# Editing a minibinder against a bacterial D-mannonate epimerase

Target, D-mannonate epimerase: MAIADGGELIVLAPGVDKFGEDANIDKLIRKYGYCGREKILTLVEENEDLRGNLSAAAHLIHGSSDGRFSITYCTRYLTEKEVRGACFDYIPYEEAIRMYDPEKLTDGYNTLENGERIYYISNPALGLWADRARF

Starting binder, 93 residues: PELLLSETESLAGITITREVYRDDNGNIVVEHTVTAPGFESTVRQTYEVDDDDEEEEELLLLPGYVPPALIAHPFGQLFPNAPLIIKPPKRRR

Predicted complex (target, then binder):
């Protein structure tokens, strides 16, 4: 499912406590954030730590929406400061599931009790093709 | 496969390539590749768009478009299945 410009992506991430498995990549994601493809390329040019870790740079590039749609992470273990530091919007997980209850949602289109229409993906990893050399 | 779009951007020795093509089953495939000397990272997502959803195909062809499921990828092996909610844009008028 693609998102139109100006839409919103909400990620329900109650078990997430870091932005990457590799501590060095996680540190660099926290430092620079998903701030857009063009800015990340400039940061690589200007900053030796990012130039020295192209895996981190690639993660930042692959995960940036370039402002086309907003991205909100709904977390328990990552704090608001950490999430906003990665250039995402934030909602506490317990508040998010009150609005978007995973126990009531089904894959695809849902019409909520307030009339809002949303599209739900319970397992987005099924639609991703990740670099298999790293798995 | 039929190539529909190819975009390339380079700076600082890094090249970003985004290719969109139609596979032999009629699906739209987006490949987003970052390359540099000795380095390559590709992510790919396949979209089934033959259910009268031509608007989705148009979105996938927008310059620099990043698929939503790709954005969830950074959480990796520990939390591969963070559920997603997609909301359309509100009216702009």
């Amino acid at each position: 499912m693609a998102i139109a410009d100006g839409g919103e992506l909400i990620v329900l991430a109650p078990g997430v406590d870091k932005f990457g498995e590799d501590a060095n990549i996680d540190k660099l994601i926290r430092k620079y954030g998903y701030c857009g493809r063009e800015k990340i390329l400039t940061l690589v040019e200007e900053n030796e730590d990012l130039r020295g870790n192209l895996s981190a740079a690639a993660h930042l590039i692959h995960g940036s929406s370039d402002g086309r749609f907003s991205i909100t992470y709904c977390t328990r273990y990552l704090t608001e400061k950490e999430v906003r530091g990665a250039c995402f919007d934030y909602i506490p997980y317990e508040e998010a599931i009150r609005m978007y209850d995973p126990e009531k949602l089904t894959d695809g289109y849902n019409t909520l009790e307030n009339g809002e229409r949303i599209y739900y993906i319970s397992n987005p990893a099924l639609g991703l093709w990740a670099d298999r050399a790293r798995f | 496969p039929e190539l529909l779009l190819s975009e390339t951007e380079s700076l600082a020795g890094i090249t970003i390539t985004r290719e969109v093509y139609r596979d032999d089953n009629g699906n739209i495939v987006v490949e987003h590749t970052v390359t540099a000397p000795g380095f390559e990272s590709t992510v790919r997502q396949t979209y089934e768009v033959d259910d009268d959803d031509e608007e989705e195909e148009e979105l996938l062809l927008l310059p620099g478009y990043v698929p939503p499921a790709l954005i969830a990828h950074p959480f990796g092996q520990l939390f591969p299945n963070a559920p997603l909610i997609i909301k359309p844009p509100k009216r702009r008028r």

In the starting model, the binder's sheet covered a helical target surface bearing Leu41, Leu54, Ile61 and His62. Its second helix lay against target Gly63 and Phe69, and its last strand paired with the target strands carrying Ile10 and Tyr119. All structures and binding outcomes here were computed, and none was measured.

## 1. P88A

P88A, in the binder's tail, had a neutral predicted influence on binding. Proline had only grazed target Gly7 and Arg117, and alanine made no lasting contact, suggesting that little was at stake here. The starting design remained the current lead.

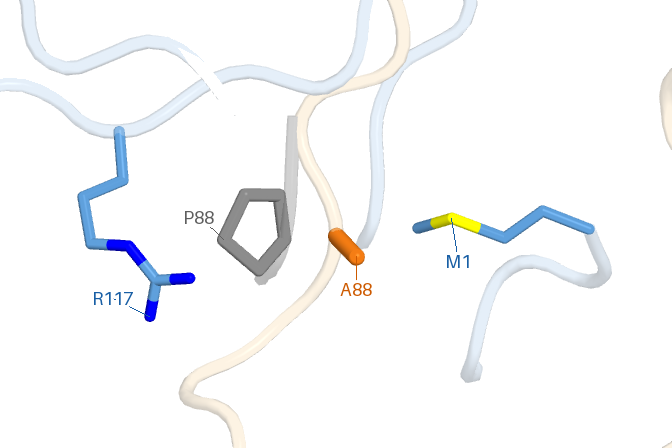
P88A near target Met1 and Arg117, with the old side chain gray, the new one orange and target residues blue. The close-ups each come from a single predicted structure, whose polar contacts are dashed; the text follows the consensus of the predictions, so the two can differ.

## 2. S41N + P89S

Relative to the current lead, S41N + P89S seemed to leave modelled complex formation unaffected. Binder Asn41 hydrogen-bonded to target His62, though without serine's backbone bond. Binder Ser89 touched target Asp5 in place of Ala4, Gly6 and Gly7. Neither edit was kept.

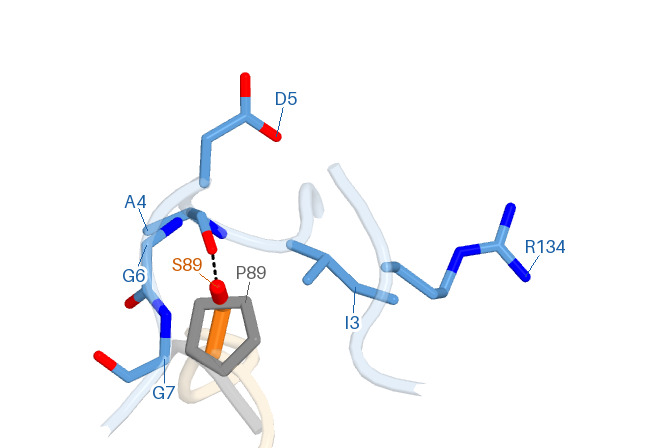
P89S beside target Ala4, Asp5, Gly6 and Gly7.

## 3. I71M

Following I71M, the complex showed essentially unchanged predicted binding. In the binder's second helix, methionine retained target Gly63, Ser65, Phe69 and Ile71 as partners and traded Leu9 for Ser64. One hydrophobic side chain apparently stood in for another, and the edit was dropped.

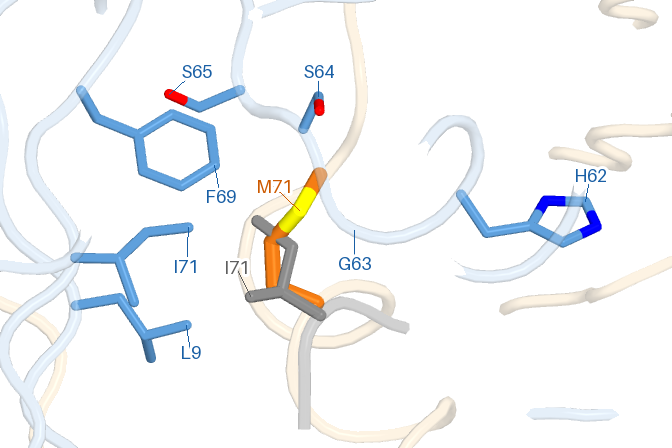
I71M among target Leu9, Gly63, Ser64, Ser65 and Phe69.

## 4. I14M + I16V

Predicted binding under I14M + I16V was preserved. Both sheet positions stayed hydrophobic and kept their target partners, including Leu41, while methionine also reached target Ala57. This surface seemed tolerant of modest size changes. The pair was not kept.

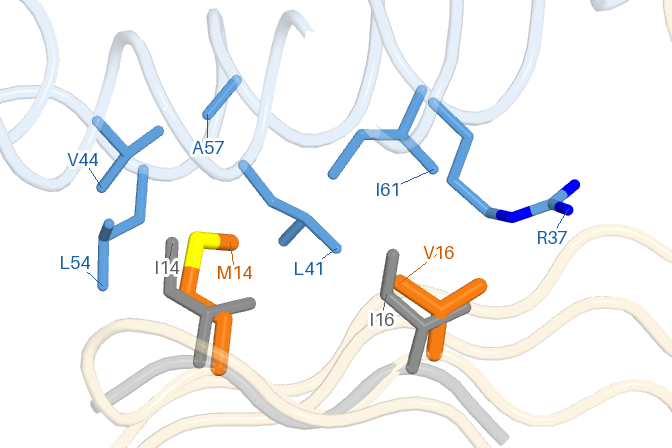
I14M + I16V facing target Arg37, Leu41, Val44, Leu54, Ala57 and Ile61.

## 5. V34H + T42H

Owing to V34H + T42H, the complex was predicted to weaken greatly. Binder Val34 had nestled against target Ala58, Ile61 and His62, whereas binder Thr42 only brushed target Ala130 and Asp131. A larger, polar histidine may have fitted valine's site poorly, but the candidate could not be placed reliably and neither edit was tested alone. Both were discarded.

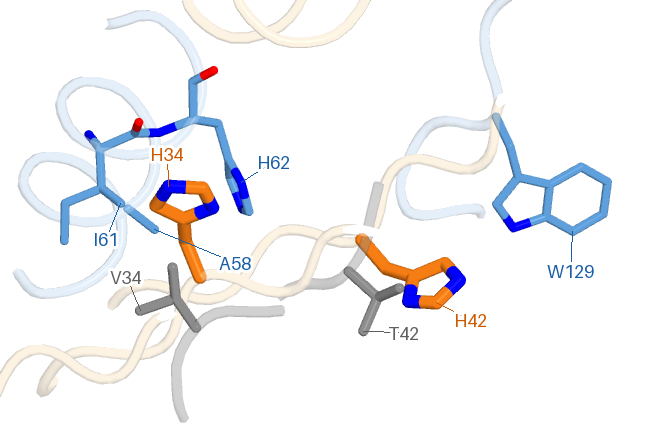
V34H + T42H laid onto the earlier pose, near target Ala58, Ile61, His62 and Trp129.

## 6. P74F

P74F, within the binder's second helix, strongly favored predicted binding. Proline had touched target Tyr34; phenylalanine lay against target His59, His62 and Gly63. Its ring probably offered a broader packing surface, and removing proline may have eased the helix.

The binder also shifted, gaining a hydrogen bond from its Tyr47 to the backbone of target Phe135 while losing a salt bridge to target Arg37 and a backbone bond to target Trp129. The benefit therefore need not have been purely local. This candidate became the current lead.

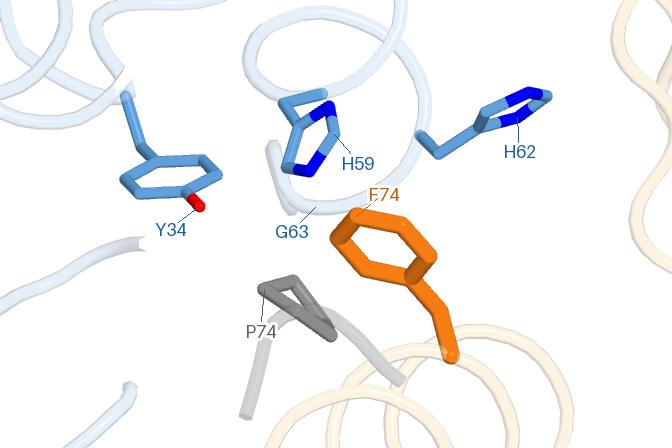
P74F with target Tyr34, His59, His62 and Gly63, the old binder laid onto the new pose.

## 7. E9L + Q45F + L78Y

Against the current lead, E9L + Q45F + L78Y appeared to leave computed complex formation unaffected. Leucine replaced a like-charge encounter with target Glu38 by packing, phenylalanine added target Trp129, and tyrosine added target Glu21. Elsewhere, a salt bridge formed with target Arg132, but those with Arg134 vanished. Gains and losses may have cancelled, and the set was dropped.

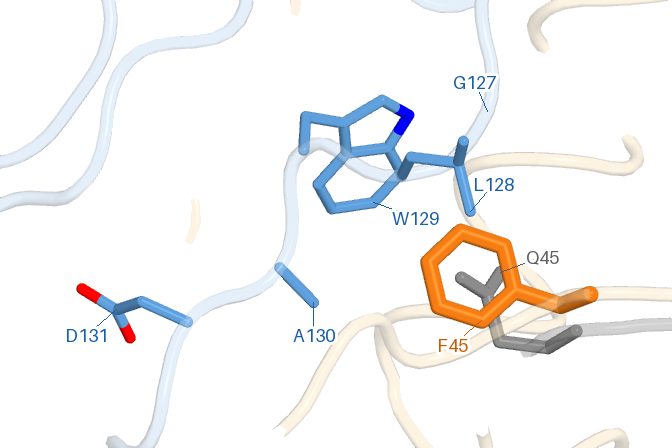
Q45F beside target Trp129, Ala130 and Asp131.

## 8. V66I + I71V

After V66I + I71V, the complex showed improved predicted binding. Binder Val66 had scarcely reached the target, whereas the longer isoleucine met target Arg37, Ser65, Asp66 and Phe69. Binder Val71 kept target Gly63 and Phe69 and exchanged Ser65 for Leu9. Growing one side chain while trimming another may have improved their shared fit. Both edits entered the current lead.

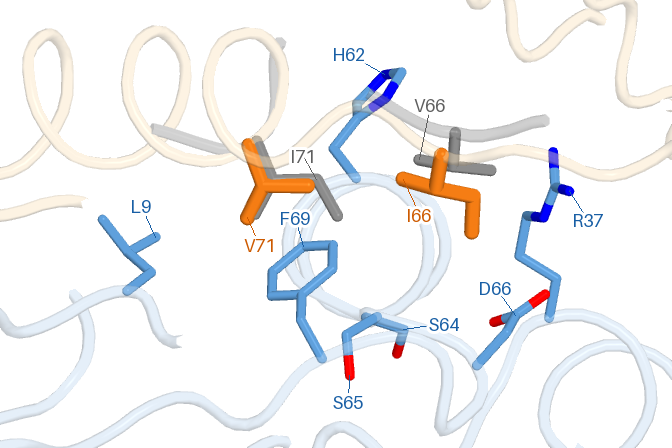
V66I + I71V among target Leu9, Arg37, Ser65, Asp66 and Phe69.

## 9. F79Y

Modelled binding under F79Y was preserved. Tyrosine stayed against target Val16 and Tyr73 and hydrogen-bonded to the latter, but lost target Phe19. A new hydrogen bond often just replaces one to water, which may explain the lack of gain. The edit was not retained.

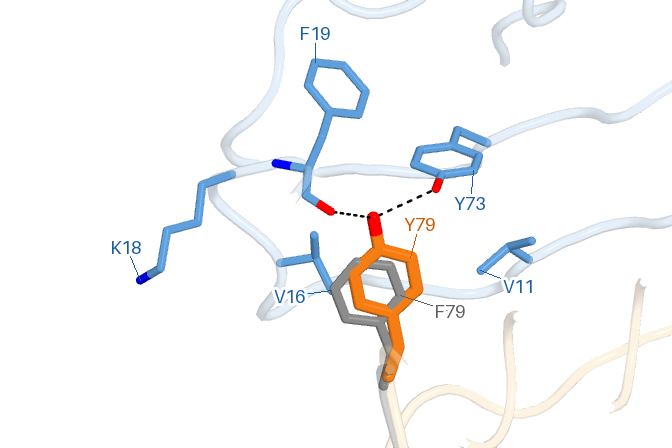
F79Y near target Val16, Phe19 and Tyr73.

## 10. E9L + H32Q + E56F

With E9L + H32Q + E56F, the complex was predicted to strengthen. Binder His32 had only skimmed target Arg37 and His62; glutamine, with its flexible reach and amide group, hydrogen-bonded to both. Leucine again removed a negative charge beside target Glu38, and binder Phe56 added target Phe135 to that position's contact with Arg134. No edit could be credited alone, and E9L had already appeared in a neutral set. All three joined the current lead.

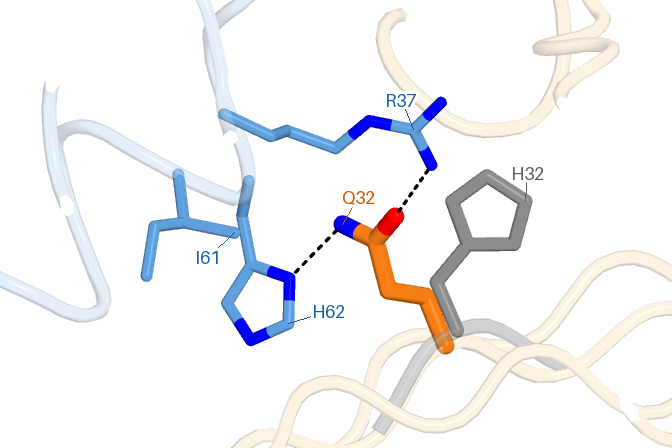
H32Q beside target Arg37, Ile61 and His62.

## 11. L11V + P68V + F75E

L11V + P68V + F75E, on the binding face, strongly disfavored predicted binding. Binder Phe75 had sat among target Leu9, Gly63, Ile71, Tyr73 and Phe88, while glutamate merely grazed target Glu21. A charge probably suited that largely hydrophobic pocket poorly. However, binder Val68 also lost target Phe69 and Phe135, binder Val11 lost target Glu45, and the pose moved, so the cause was not isolated. The candidate was discarded.

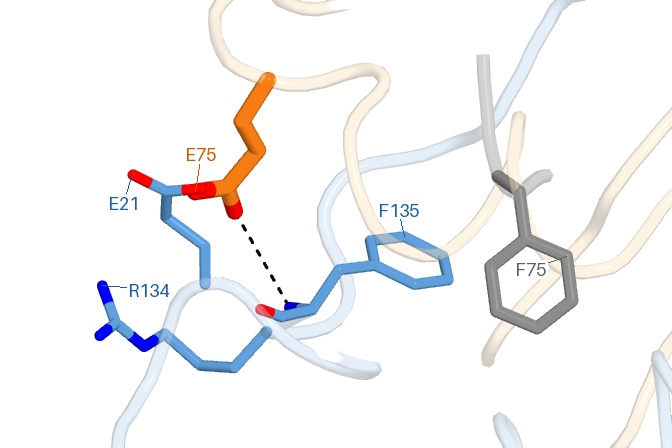
F75E with target Glu21, Arg134 and Phe135, the old binder laid onto the new pose.

## 12. L9K + F39L + A72L

Relative to the current lead, L9K + F39L + A72L seemed to disfavor modelled complex formation. Lysine gained a salt bridge with target Glu38, but binder Leu39 kept only target Leu54, losing Ser55 and Ala58. Binder Leu72 added target Ile121 and Phe135. Lost aromatic coverage or crowding around the former alanine may have outweighed the additions. None was kept.

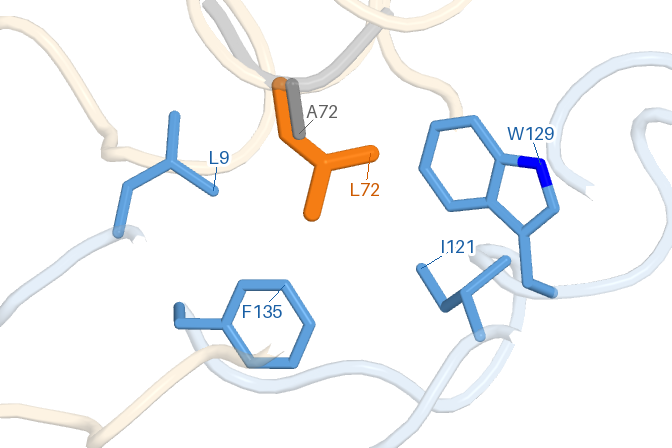
A72L among target Leu9, Ile121, Trp129 and Phe135.

## 13. Y65E + L84W + I86W

Following Y65E + L84W + I86W, predicted binding was severely impaired. Glutamate formed a salt bridge with target Arg68, which tyrosine had hardly touched, and both tryptophans preserved backbone pairing with target Ile121 and Tyr119. These local contacts did not explain the drop. The bulky rings may have displaced the binder, which shifted and lost contacts with target Glu38, Val44 and Glu45. The set was rejected.

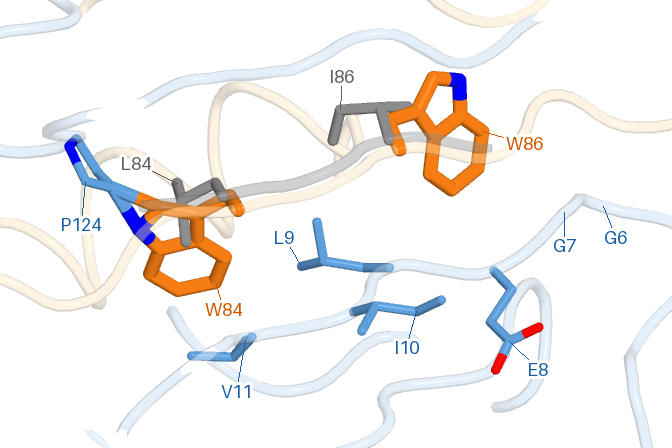
L84W + I86W near target Gly7, Glu8, Leu9, Val11 and Pro124.

## 14. F74S + I85V

Computed binding under F74S + I85V was impaired. Serine retained target His62 but lost His59 and Gly63. Valine kept its backbone bond to target Ile10 but no longer reached Leu12. Both edits removed hydrophobic surface, so either could have contributed, and both were dropped.

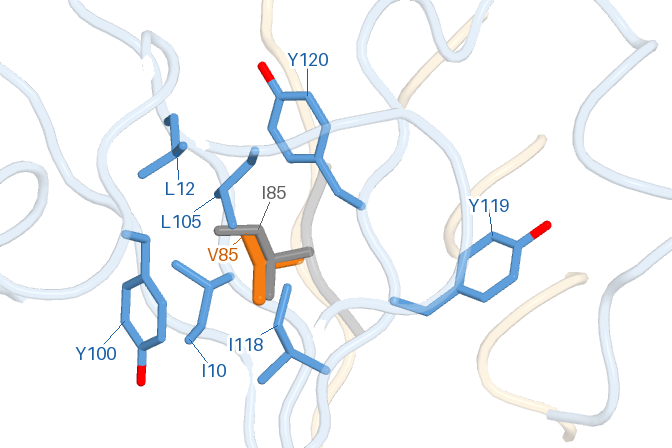
I85V among target Ile10, Leu12, Tyr100, Ile118 and Tyr120.

## 15. S41T + I86L

With S41T + I86L, the complex was predicted to hold much as before. Threonine hydrogen-bonded to target His62, though serine's backbone bond disappeared. Leucine reproduced isoleucine's contacts with target Leu9, Tyr119 and Phe135. These conservative edits apparently did similar work and were not adopted.

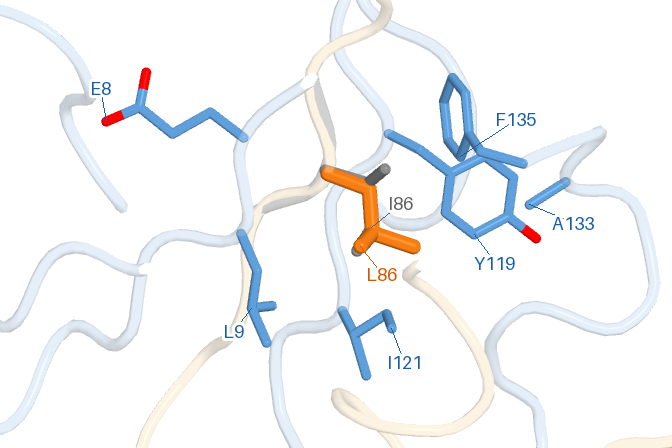
I86L beside target Leu9, Tyr119 and Phe135.

## 16. I14L + Y47F + H73R

I14L + Y47F + H73R, within the binding region, had a neutral predicted influence. Leucine lost target Leu54, arginine left target Trp129, and phenylalanine, lacking a hydroxyl, lost the hydrogen bond to target Phe135. These contacts may have been dispensable, or offset by new packing from the binder's tail. The current lead stood.

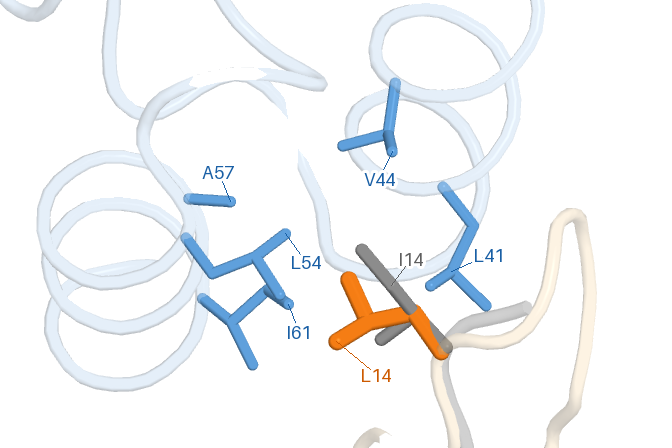
I14L facing target Leu41, Val44 and Leu54.

## The resulting design

The best design carried E9L + H32Q + E56F + V66I + I71V + P74F. It was predicted to bind far better than the start, with a confidently modelled interface.

Final binder: PELLLSETLSLAGITITREVYRDDNGNIVVEQTVTAPGFESTVRQTYEVDDDDEEFEELLLLPGYIPPALVAHFFGQLFPNAPLIIKPPKRRR

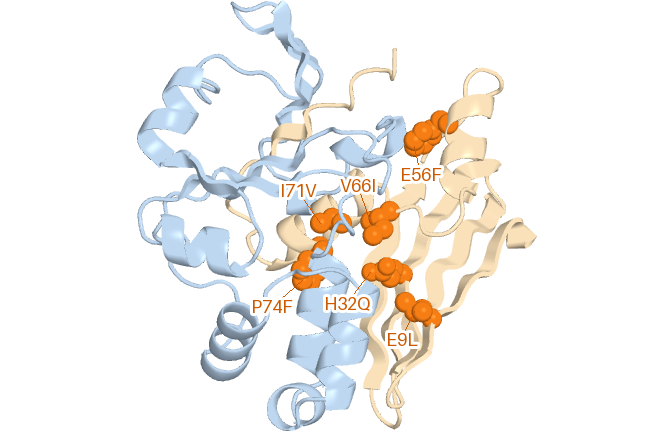
The final complex, with the target pale blue, the binder pale orange and side chains differing from the start as orange spheres.

## What this target wanted

The predictions favored aromatic side chains on the binder's second helix: Phe74 against target His59, His62 and Gly63, and Phe75 in the pocket by target Tyr73 and Phe88. Only P74F showed its benefit in isolation. In combination, they also favored aliphatic binder Ile66 and Val71 around target Phe69, and the binder trio of uncharged Leu9, hydrogen-bonding Gln32 and aromatic Phe56.

Hydrophobic binder Ile14, Ile16, Val34 and Phe39 covered the target helices, while binder Leu84, Ile85 and Ile86 combined aliphatic packing with backbone pairing. Conservative changes at binder positions 14, 16, 41, 71, 79 and 86 were tolerated.

The warnings all came from combined edits. The predictions disfavored candidates with histidines at binder positions 34 and 42, a negative charge at 75, tryptophans at 84 and 86, or smaller side chains at 39, 74 and 85. Overall, they appeared to reward well-fitted hydrophobic packing more than added bulk or extra salt bridges.